# Substitutions in a minibinder against a Hymenobacter STAS/SEC14 domain-containing protein

Target, a STAS/SEC14 domain-containing protein from Hymenobacter: MQLELILELPQLTISYDHDNQWLYVNWQGVHNQDSTRQGCLLILEVIRQRPVAKILNDNTNITHPSFQVTEWGISWLRTMHTAGLHYMAWVYAPTFPQRRASEAIVQYLANPTVASFDDLATAYYWLRQQQVSGPPMSA

Starting binder: MTKEEIKELLEEVKKEVPNMNSKQIEEKAAEVAKKLKNREEYKEFSAGLSKFYKEAYAAGNKALLRKIHLAKISLIREFVEAYGESSLRPKGR

Predicted starting complex, target first:
């Protein structure tokens, strides 16, 4: 197992998966709009220093998700794409009130591709299958 | 495996993981992955592992959180390797 811990905080763990060359992002505990925005900015800082084409975004350990994807989140995703991100597999918390609204907004985003999952194994498999072709767009 | 058997396997993991090092956890994850025959069995076990993670988080047990996190990632990797490659893997001899 070649999992490298990059950042370990009470609510967020970011690891680099050397075998798959992607970031594994584990969100945990209570998350609201402010804490998710803070986490998103940290992920952006990590990808700017170590560009990856893929992120496995794990929300299954969130105990209380009280956030939703807004215009800010879409802007963040576009910025992530400029930094090199092509694919994000988003595994939702079991009880996520704003899931449908978030999926609806994200599905219109051309890049990066954000796919929704109920379990990590399916998300992991899907993410491994994705082909990275062409360079990311310049900022 | 039945739901009862999956629950028993989960309880075994919950007892053992706190006292394992990283290599032992990876080996245990590989053993568990081989017993889970399909996506539904994996999802049942994984839901239990996520609950265990949340309990450790509520307790503030950082050392246990790291171990459960490693177990979770190791299991996913081993299960995907076995499940996603079952049709492509050379058949047993």
């Amino acid at each position: 197992m070649q999992l490298e811990l990059i950042l370990e905080l009470p609510q967020l763990t970011i690891s680099y998966d050397h075998d798959n060359q992607w970031l594994y992002v584990n969100w945990q505990g209570v998350h609201n709009q402010d804490s998710t925005r803070q986490g998103c900015l940290l992920i952006l800082e990590v990808i700017r220093q170590r560009p990856v084409a893929k992120i496995l975004n794990d929300n299954t350990n969130i105990t209380h998700p009280s956030f939703q994807v807004t215009e800010w989140g879409i802007s963040w995703l576009r910025t992530m794409h400029t930094a090199g991100l092509h694919y994000m597999a988003w595994v939702y918390a079991p009880t996520f009130p704003q899931r449908r609204a978030s999926e609806a907004i994200v599905q219109y985003l051309a890049n990066p591709t954000v796919a929704s999952f109920d379990d990590l194994a399916t998300a992991y498999y899907w993410l491994r299958q994705q082909q990275v072709s062409g360079p990311p767009m310049s900022a | 495996m039945t739901k009862e058997e999956i629950k028993e396997l989960l309880e075994e993991v919950k007892k053992e993981v706190p006292n394992m090092n990283s290599k032992q956890i990876e080996e245990k994850a590989a053993e568990v992955a081989k017993k889970l025959k399909n996506r539904e069995e994996y999802k049942e076990f994984s839901a239990g592992l996520s609950k265990f993670y949340k309990e450790a988080y509520a307790a503030g047990n950082k050392a246990l959180l790291r171990k459960i996190h490693l177990a979770k990632i190791s299991l996913i990797r081993e299960f995907v390797e076995a499940y996603g490659e079952s049709s492509l893997r050379p058949k047993g001899r």

Every structure and effect described here was computed by a predictive model, not measured.

## Candidate 1: E85V

Carrying E85V, the binder was predicted to bind far worse than the parent sequence, here the starting design. Binder E85 lay in the loop after helix 4 and made no steady contact with the target. With valine there, the model could not place the binder reliably, and the contacts did not explain why. The substitution was dropped.

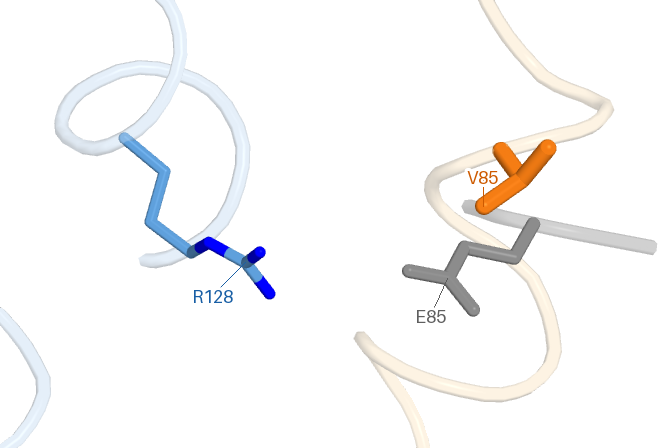
E85V near target R128, with the old side chain in gray, the new one in orange and target residues in blue. The close-ups each come from a single predicted structure, whose polar contacts are dashed; only those that persist from model to model count as bonds in the text.

## Candidate 2: H69N

Once H69N was made, the binder was expected to grip the target much more tightly than the parent sequence did. In binder helix 4, H69 had packed against target Y24 and N26, whereas asparagine only grazed those residues and target L3. Binder Y57 began packing on target P10, and binder K72 traded its hydrogen bonds with target T60 and N61 for a bond to target Y24.

Because the gain came with lighter contact at position 69, a plausible inference is that the histidine ring had crowded this strand surface and a small amide fitted more easily. This candidate became the parent sequence.

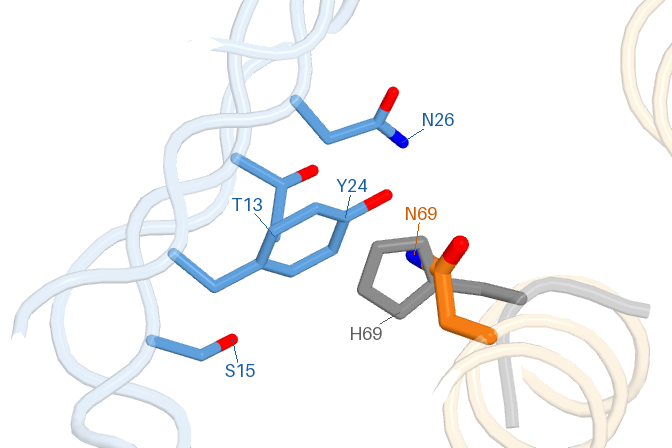
H69N with target T13, S15, Y24 and N26.

## Candidate 3: Y53F

For Y53F, the affinity prediction was a decline from the parent sequence. Y53, in binder helix 3, had hydrogen-bonded to target N26 and Q28 and packed on N61. Phenylalanine, which lacks the hydroxyl, packed on target Q28 and N61 but could not make those bonds. Their loss may have mattered in this parent, although other contacts shifted too: binder R39 lost its bond to target T122, and binder N69 gained a bond to target N26. Tyrosine was retained.

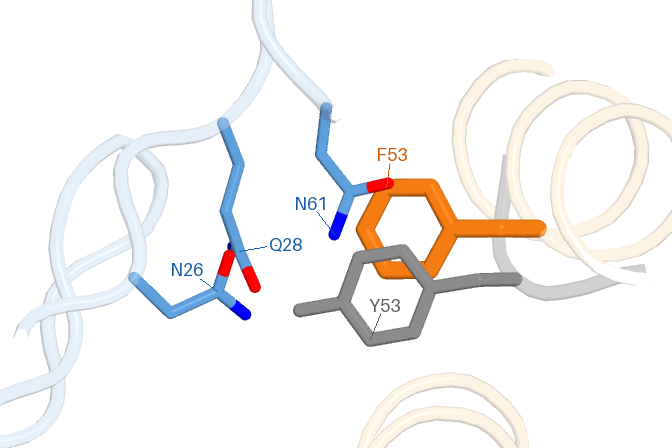
Y53F with target N26, Q28 and N61.

## Candidate 4: R66Y/R77F/L88Q

Predicted binding strength for R66Y/R77F/L88Q was far lower than for the parent sequence. In binder helix 4, R66 and R77 had formed salt bridges with target E8 and D19, respectively, and R77 had also packed on target Y124. Binder L88, in the following loop, had rested on target A121 and Y125. The substitutions removed both positive charges and made a hydrophobic contact residue polar. No trustworthy arrangement of the complex emerged, and no single change could be blamed. All were discarded.

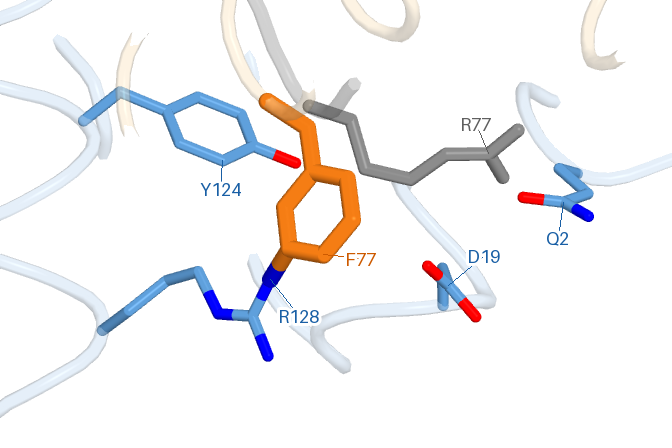
R77F with target Q2, D19, Y124 and R128.

## Candidate 5: E26Q

With E26Q, the binder was modelled as binding worse than the parent sequence. E26, in binder helix 2, had only brushed target M1 and Q2, and the neutral glutamine hydrogen-bonded to target Q2. Meanwhile, packing was lost between binder Y57 and target P10, and between binder R77 and target D19. The local contacts offered no clear reason for the decline, which showed that a new hydrogen bond need not mean a better design. Glutamate stayed.

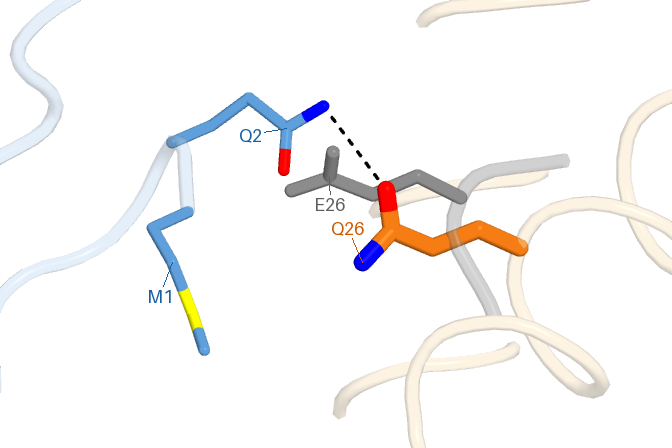
E26Q with target M1 and Q2.

## Candidate 6: I76L/R89I/P90Y

After I76L/R89I/P90Y, the expected grip on the target was much looser than that of the parent sequence. In binder helix 4, L76 packed on target L120, A121 and Y124, just as isoleucine had. In the binder's final loop, I89 grazed target T122, where arginine had made no steady contact. Binder P90 had packed on target Y125 and W126, while Y90 lay against target A115, F117 and W126. Binder E85 also lost its hydrogen bond to target Y125.

Replacing a rigid proline may have rearranged the loop, but that substitution was not tested alone. The set was dropped.

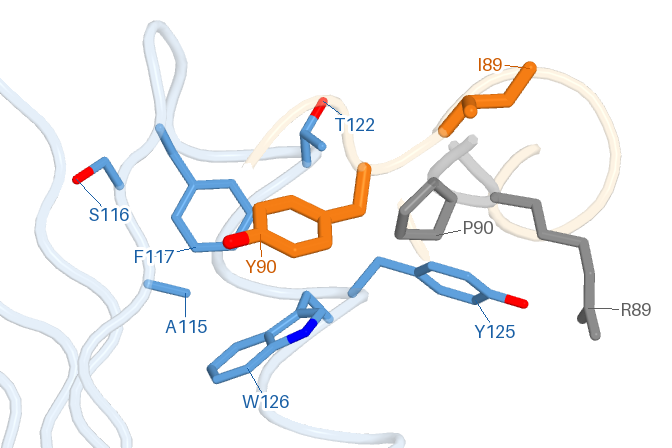
P90Y and R89I with target A115, S116, F117, T122, Y125 and W126.

## Candidate 7: I73L/I76A/R89K

The affinity predicted for I73L/I76A/R89K was an improvement over the parent sequence. Binder I73, in helix 4, had packed on target L3 and Y24, whereas leucine packed on target M1 and Y24. A turn further along, binder A76 kept isoleucine's contacts with target L120 and A121 but no longer reached Y124. Binder loop position 89 had no steady partner as either arginine or lysine.

Elsewhere, binder E26 gained a hydrogen bond to the backbone of target M1. Binder Y42 gained a bond to the backbone of target A121 and packed on target D119, while binder K72 lost its salt bridge with target D58 and its bond to target Y24. Less bulk at position 76 may have let the helices settle differently on this largely hydrophobic patch, though no substitution could be credited alone. All three were carried into the new parent sequence.

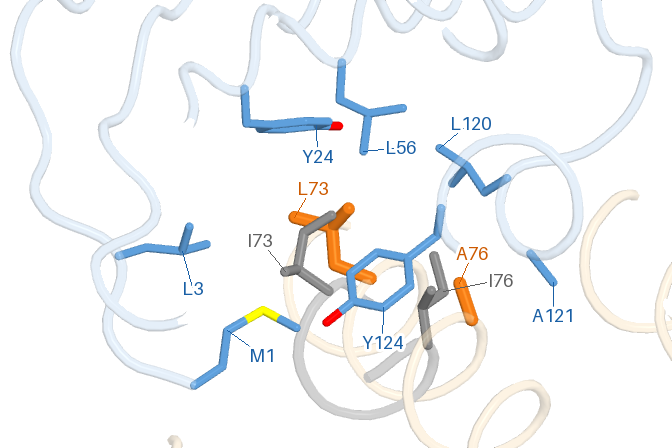
I73L and I76A with target M1, L3, Y24, L56, L120, A121 and Y124.

## Candidate 8: Y53Q

Modelled binding strength for Y53Q was level with the parent sequence. Like tyrosine, glutamine in binder helix 3 hydrogen-bonded to target Q28 and packed on N61, although it lost the bond to target N26 and the packing on Q28. Binder N69 also lost its bonds to target Y24 and N61. An aromatic ring therefore seemed dispensable among these target amides. The parent was kept.

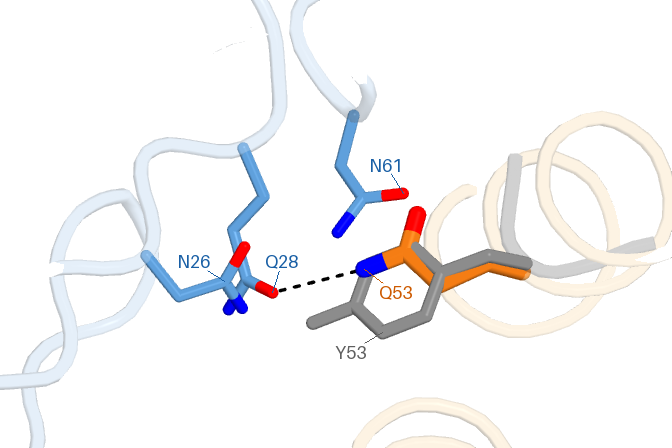
Y53Q with target N26, Q28 and N61.

## Candidate 9: K72H/R77Y/G92V

Carrying K72H/R77Y/G92V, the binder was predicted to bind worse than the parent sequence. In binder helix 4, H72 kept lysine's packing on target L120 but lost its hydrogen bonds to target T60 and N61. Binder Y77 still packed on target M1 and Y124, but replaced arginine's salt bridge to target D19 with a hydrogen bond to target D17. In the binder's tail, V92 packed on target S116 and F117, where glycine had had no steady contact. Losing long, positive side chains near target aspartates may have been costly, but the effects were not separable here. The set was not kept.

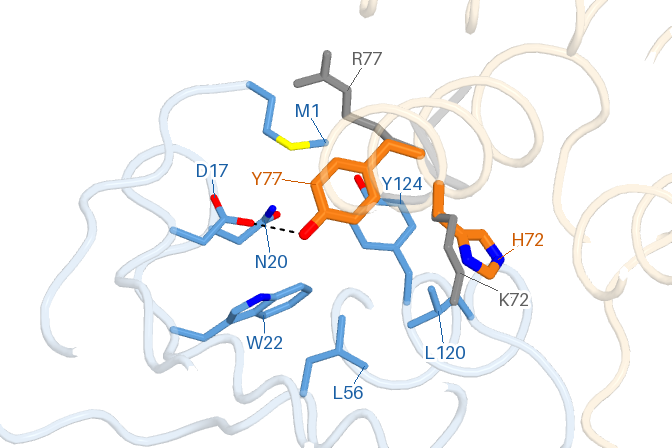
R77Y and K72H with target M1, D17, N20, W22, L56, L120 and Y124.

## Candidate 10: G92V

Once G92V was made alone, the binder was expected to hold the target about as tightly as the parent sequence did. Valine gave the binder's tail a hydrophobic contact with target F117 that glycine lacked, to no apparent benefit. This suggested that the preceding decline came from K72H, R77Y or both. Glycine remained.

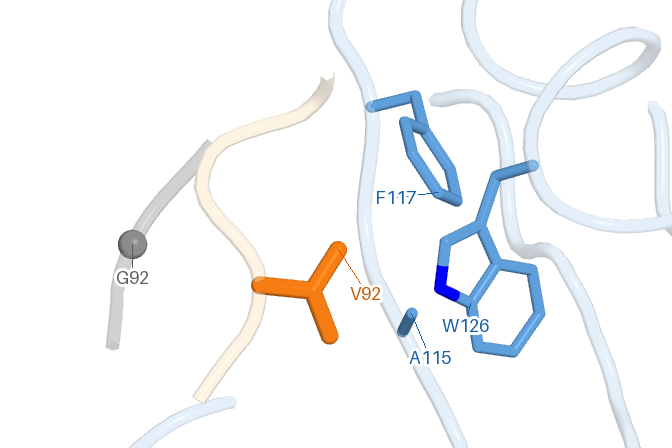
G92V with target A115, F117 and W126.

## Candidate 11: R66M/L73K/A76T

For R66M/L73K/A76T, all in binder helix 4, predicted affinity fell far below that of the parent sequence. Binder M66 lost arginine's salt bridge to target E8 and found no steady partner. Binder K73 packed on target M1 and Y24 as leucine had, but brought a charge into a largely nonpolar site. Binder T76 kept alanine's contacts with target L120 and A121 and also reached Y124.

Burying a charge, or adding a branched polar side chain beside target L120, could have been unfavorable, but neither was isolated. The parent was unchanged.

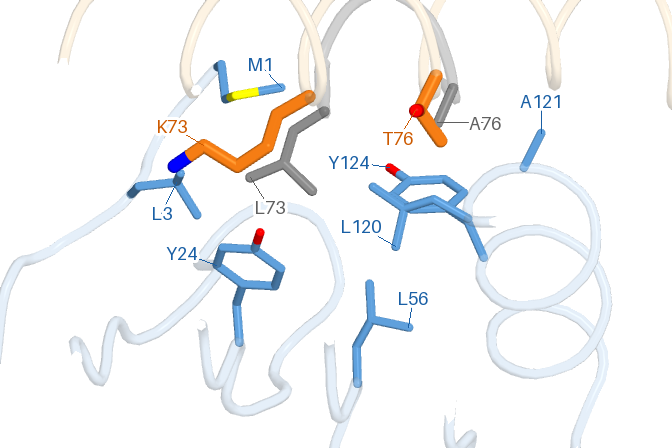
L73K and A76T with target M1, L3, Y24, L56, L120, A121 and Y124.

## Candidate 12: S74D/E85G/K91V

Computed binding strength for S74D/E85G/K91V matched the parent sequence. In binder helix 4, S74 had grazed target M1. Aspartate hydrogen-bonded to that residue's backbone, while binder E26 lost its own contacts there. Binder G85 brushed target Y125 as glutamate had. In the binder's tail, V91 formed a backbone-to-backbone hydrogen bond with target S116 and packed on target F117 and D118, where lysine had had no steady partner. The changes brought no net gain and were not adopted.

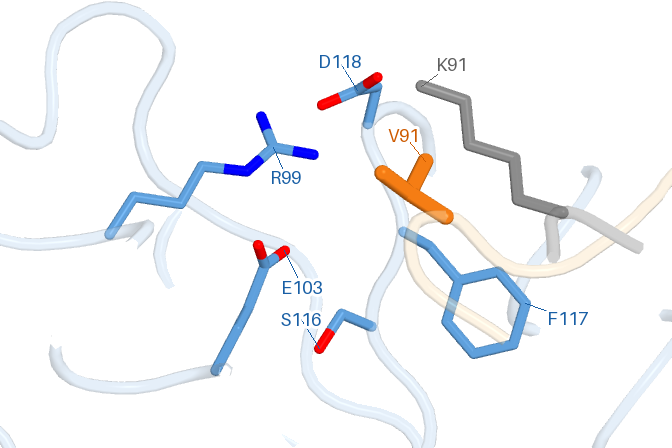
K91V with target R99, E103, S116, F117 and D118.

## Candidate 13: Y53F

With Y53F, now tested in the parent sequence carrying I73L/I76A/R89K, the binder was predicted to bind like that parent. Phenylalanine in binder helix 3 again gave up the hydrogen bonds to target N26 and Q28, while packing on Q28 and N61. The same loss had accompanied a decline in candidate 3, so the value of the hydroxyl seemed to depend on the rest of the binder. Tyrosine stayed.

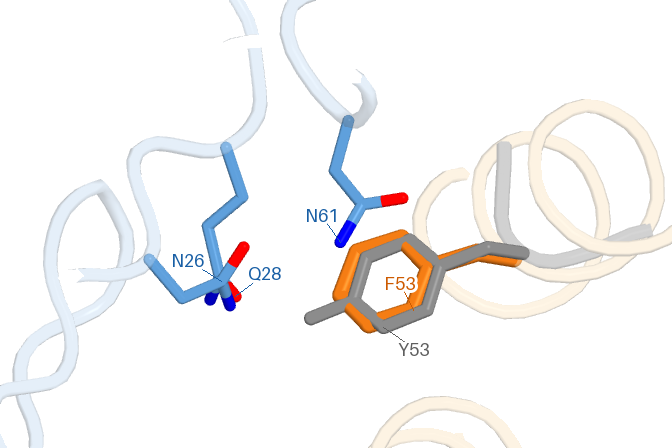
Y53F with target N26, Q28 and N61.

## Candidate 14: E26Q

When E26Q was made in this later parent sequence, the expected grip on the target was about the same as before. In binder helix 2, both glutamate and glutamine packed on target M1 and hydrogen-bonded to its backbone. That contact evidently needed no negative charge, and the decline of candidate 5 did not recur. The substitution was not carried forward.

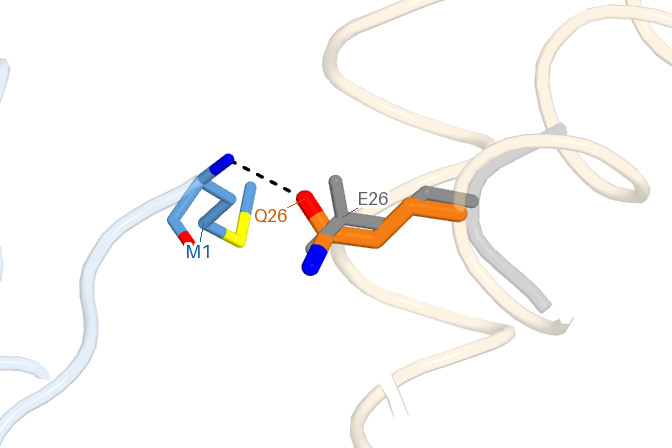
E26Q with target M1.

## Candidate 15: R66E

The affinity predicted for R66E showed no real departure from the parent sequence. This charge reversal in binder helix 4 replaced the salt bridge to target E8 with a close approach of like charges. That would normally be unfavorable, so the pair probably contributed little, perhaps because water screened it. Loss of this bridge thus became a less likely explanation for candidates 4 and 11. Arginine was retained.

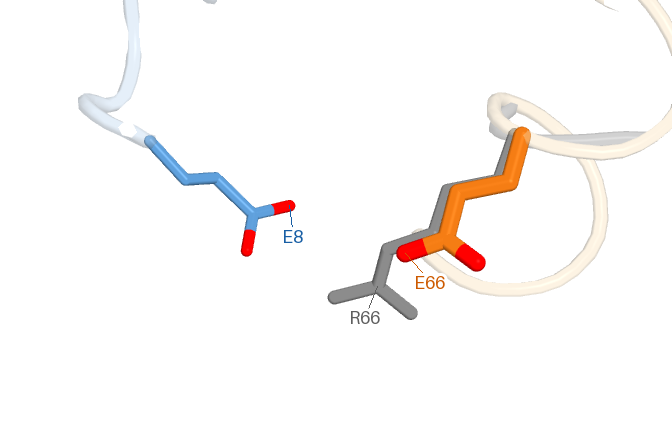
R66E with target E8.

## Candidate 16: K91L

Modelled binding strength for K91L was on a par with the parent sequence. Lysine in the binder's tail had made no steady contact, whereas leucine packed on target F117 and D118. As with G92V, extra hydrophobic contact at this edge seemed to add little, possibly because holding a flexible tail in place has its own cost. Lysine stayed.

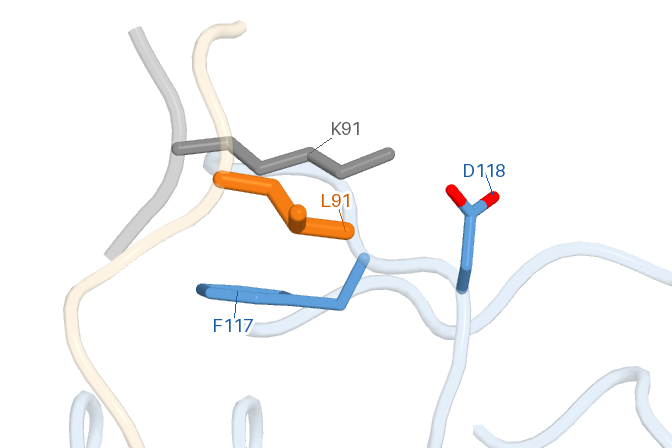
K91L with target F117 and D118.

## Candidate 17: L73I/V80G/E85D

Carrying L73I/V80G/E85D, the binder was expected to bind like the parent sequence. In binder helix 4, I73 kept leucine's packing on target M1 and Y24. Binder V80 had packed on target A121, Y124 and Y125, whereas glycine only grazed A121 and Y125. Binder F79 began packing on target A121, and D85 in the binder loop hydrogen-bonded to target Y125, which glutamate had only brushed. These gains may have offset the missing valine. The result also hinted that leucine at position 73 had not been essential to candidate 7. The parent was kept.

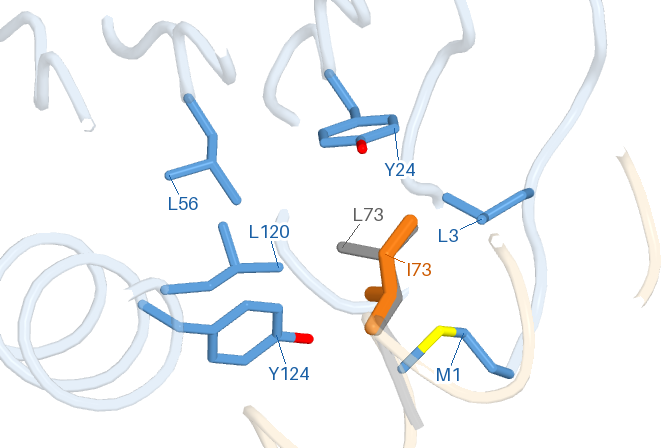
L73I with target M1, L3, Y24, L56, L120 and Y124.

## Candidate 18: E44I/K72R/K91Y

Once E44I/K72R/K91Y was made, the predicted grip on the target was about as tight as for the parent sequence. Position 44, in binder helix 3, had no steady target contact before or after, and Y91 in the binder's tail only grazed target F117 and T122. In binder helix 4, R72 kept lysine's hydrogen bond to target T60 and packing on L120, lost the bond to N61, and formed a salt bridge with target D58. Either long, positive side chain seemed to suit this polar site. The set was not adopted.

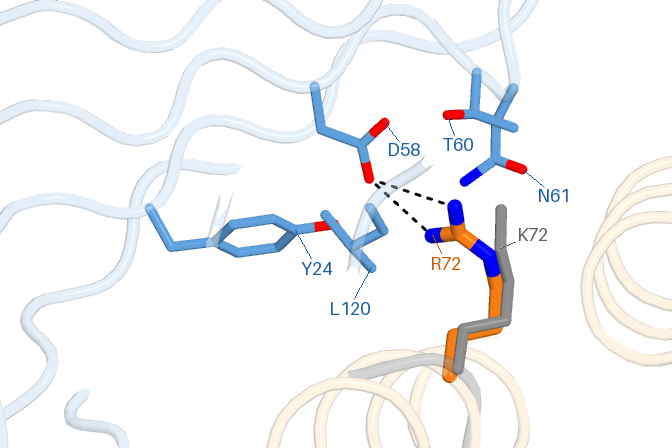
K72R with target Y24, D58, T60, N61 and L120.

## The final design

The best design overall was candidate 7, which differed from the start by H69N/I73L/I76A/R89K. Its interface was modelled with confidence, and it was predicted to bind far better than the starting binder.

Final binder: MTKEEIKELLEEVKKEVPNMNSKQIEEKAAEVAKKLKNREEYKEFSAGLSKFYKEAYAAGNKALLRKINLAKLSLAREFVEAYGESSLKPKGR

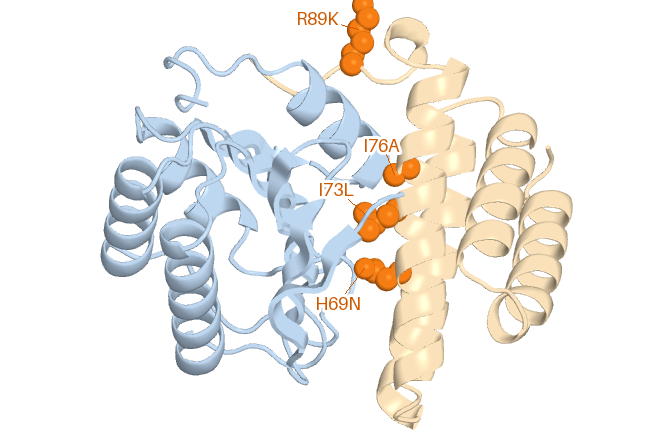
The whole final complex, with the target in pale blue, the binder in pale orange and side chains that differ from the start as orange spheres.

## What the predictions favored against this target

Binder helix 4 carried the center of the interface. The clearest preference was for asparagine over histidine at binder position 69, facing target Y24. The predictions also favored leucine or isoleucine at 73, against target M1 and Y24, and alanine at 76, against target L120 and A121, although that evidence came from combined substitutions. Alongside these, the best-scoring designs had lysine or arginine at binder position 72, near target D58 and T60, and arginine at 77, paired with target D19.

Binder helix 3 supplied flanking contacts. Its R39, Y42 and K43 met the target stretch from D119 to T122, and its Y57 met target P10, Q28 and G29, but none of these was varied. Tyrosine was the safest choice at binder position 53, though the later parent tolerated glutamine and phenylalanine. That parent also tolerated removing the charge at binder position 26 or reversing it at 66, and extra tail packing on target F117 brought no predicted gain.

The predictions argued against valine at binder position 85 and a return to histidine at 69. With less certainty, since each came in a combination, they also discouraged a charge at 73, an aromatic residue at 72 or 77, threonine or leucine at 76, and replacing binder L88 or P90 where the loop met target Y125.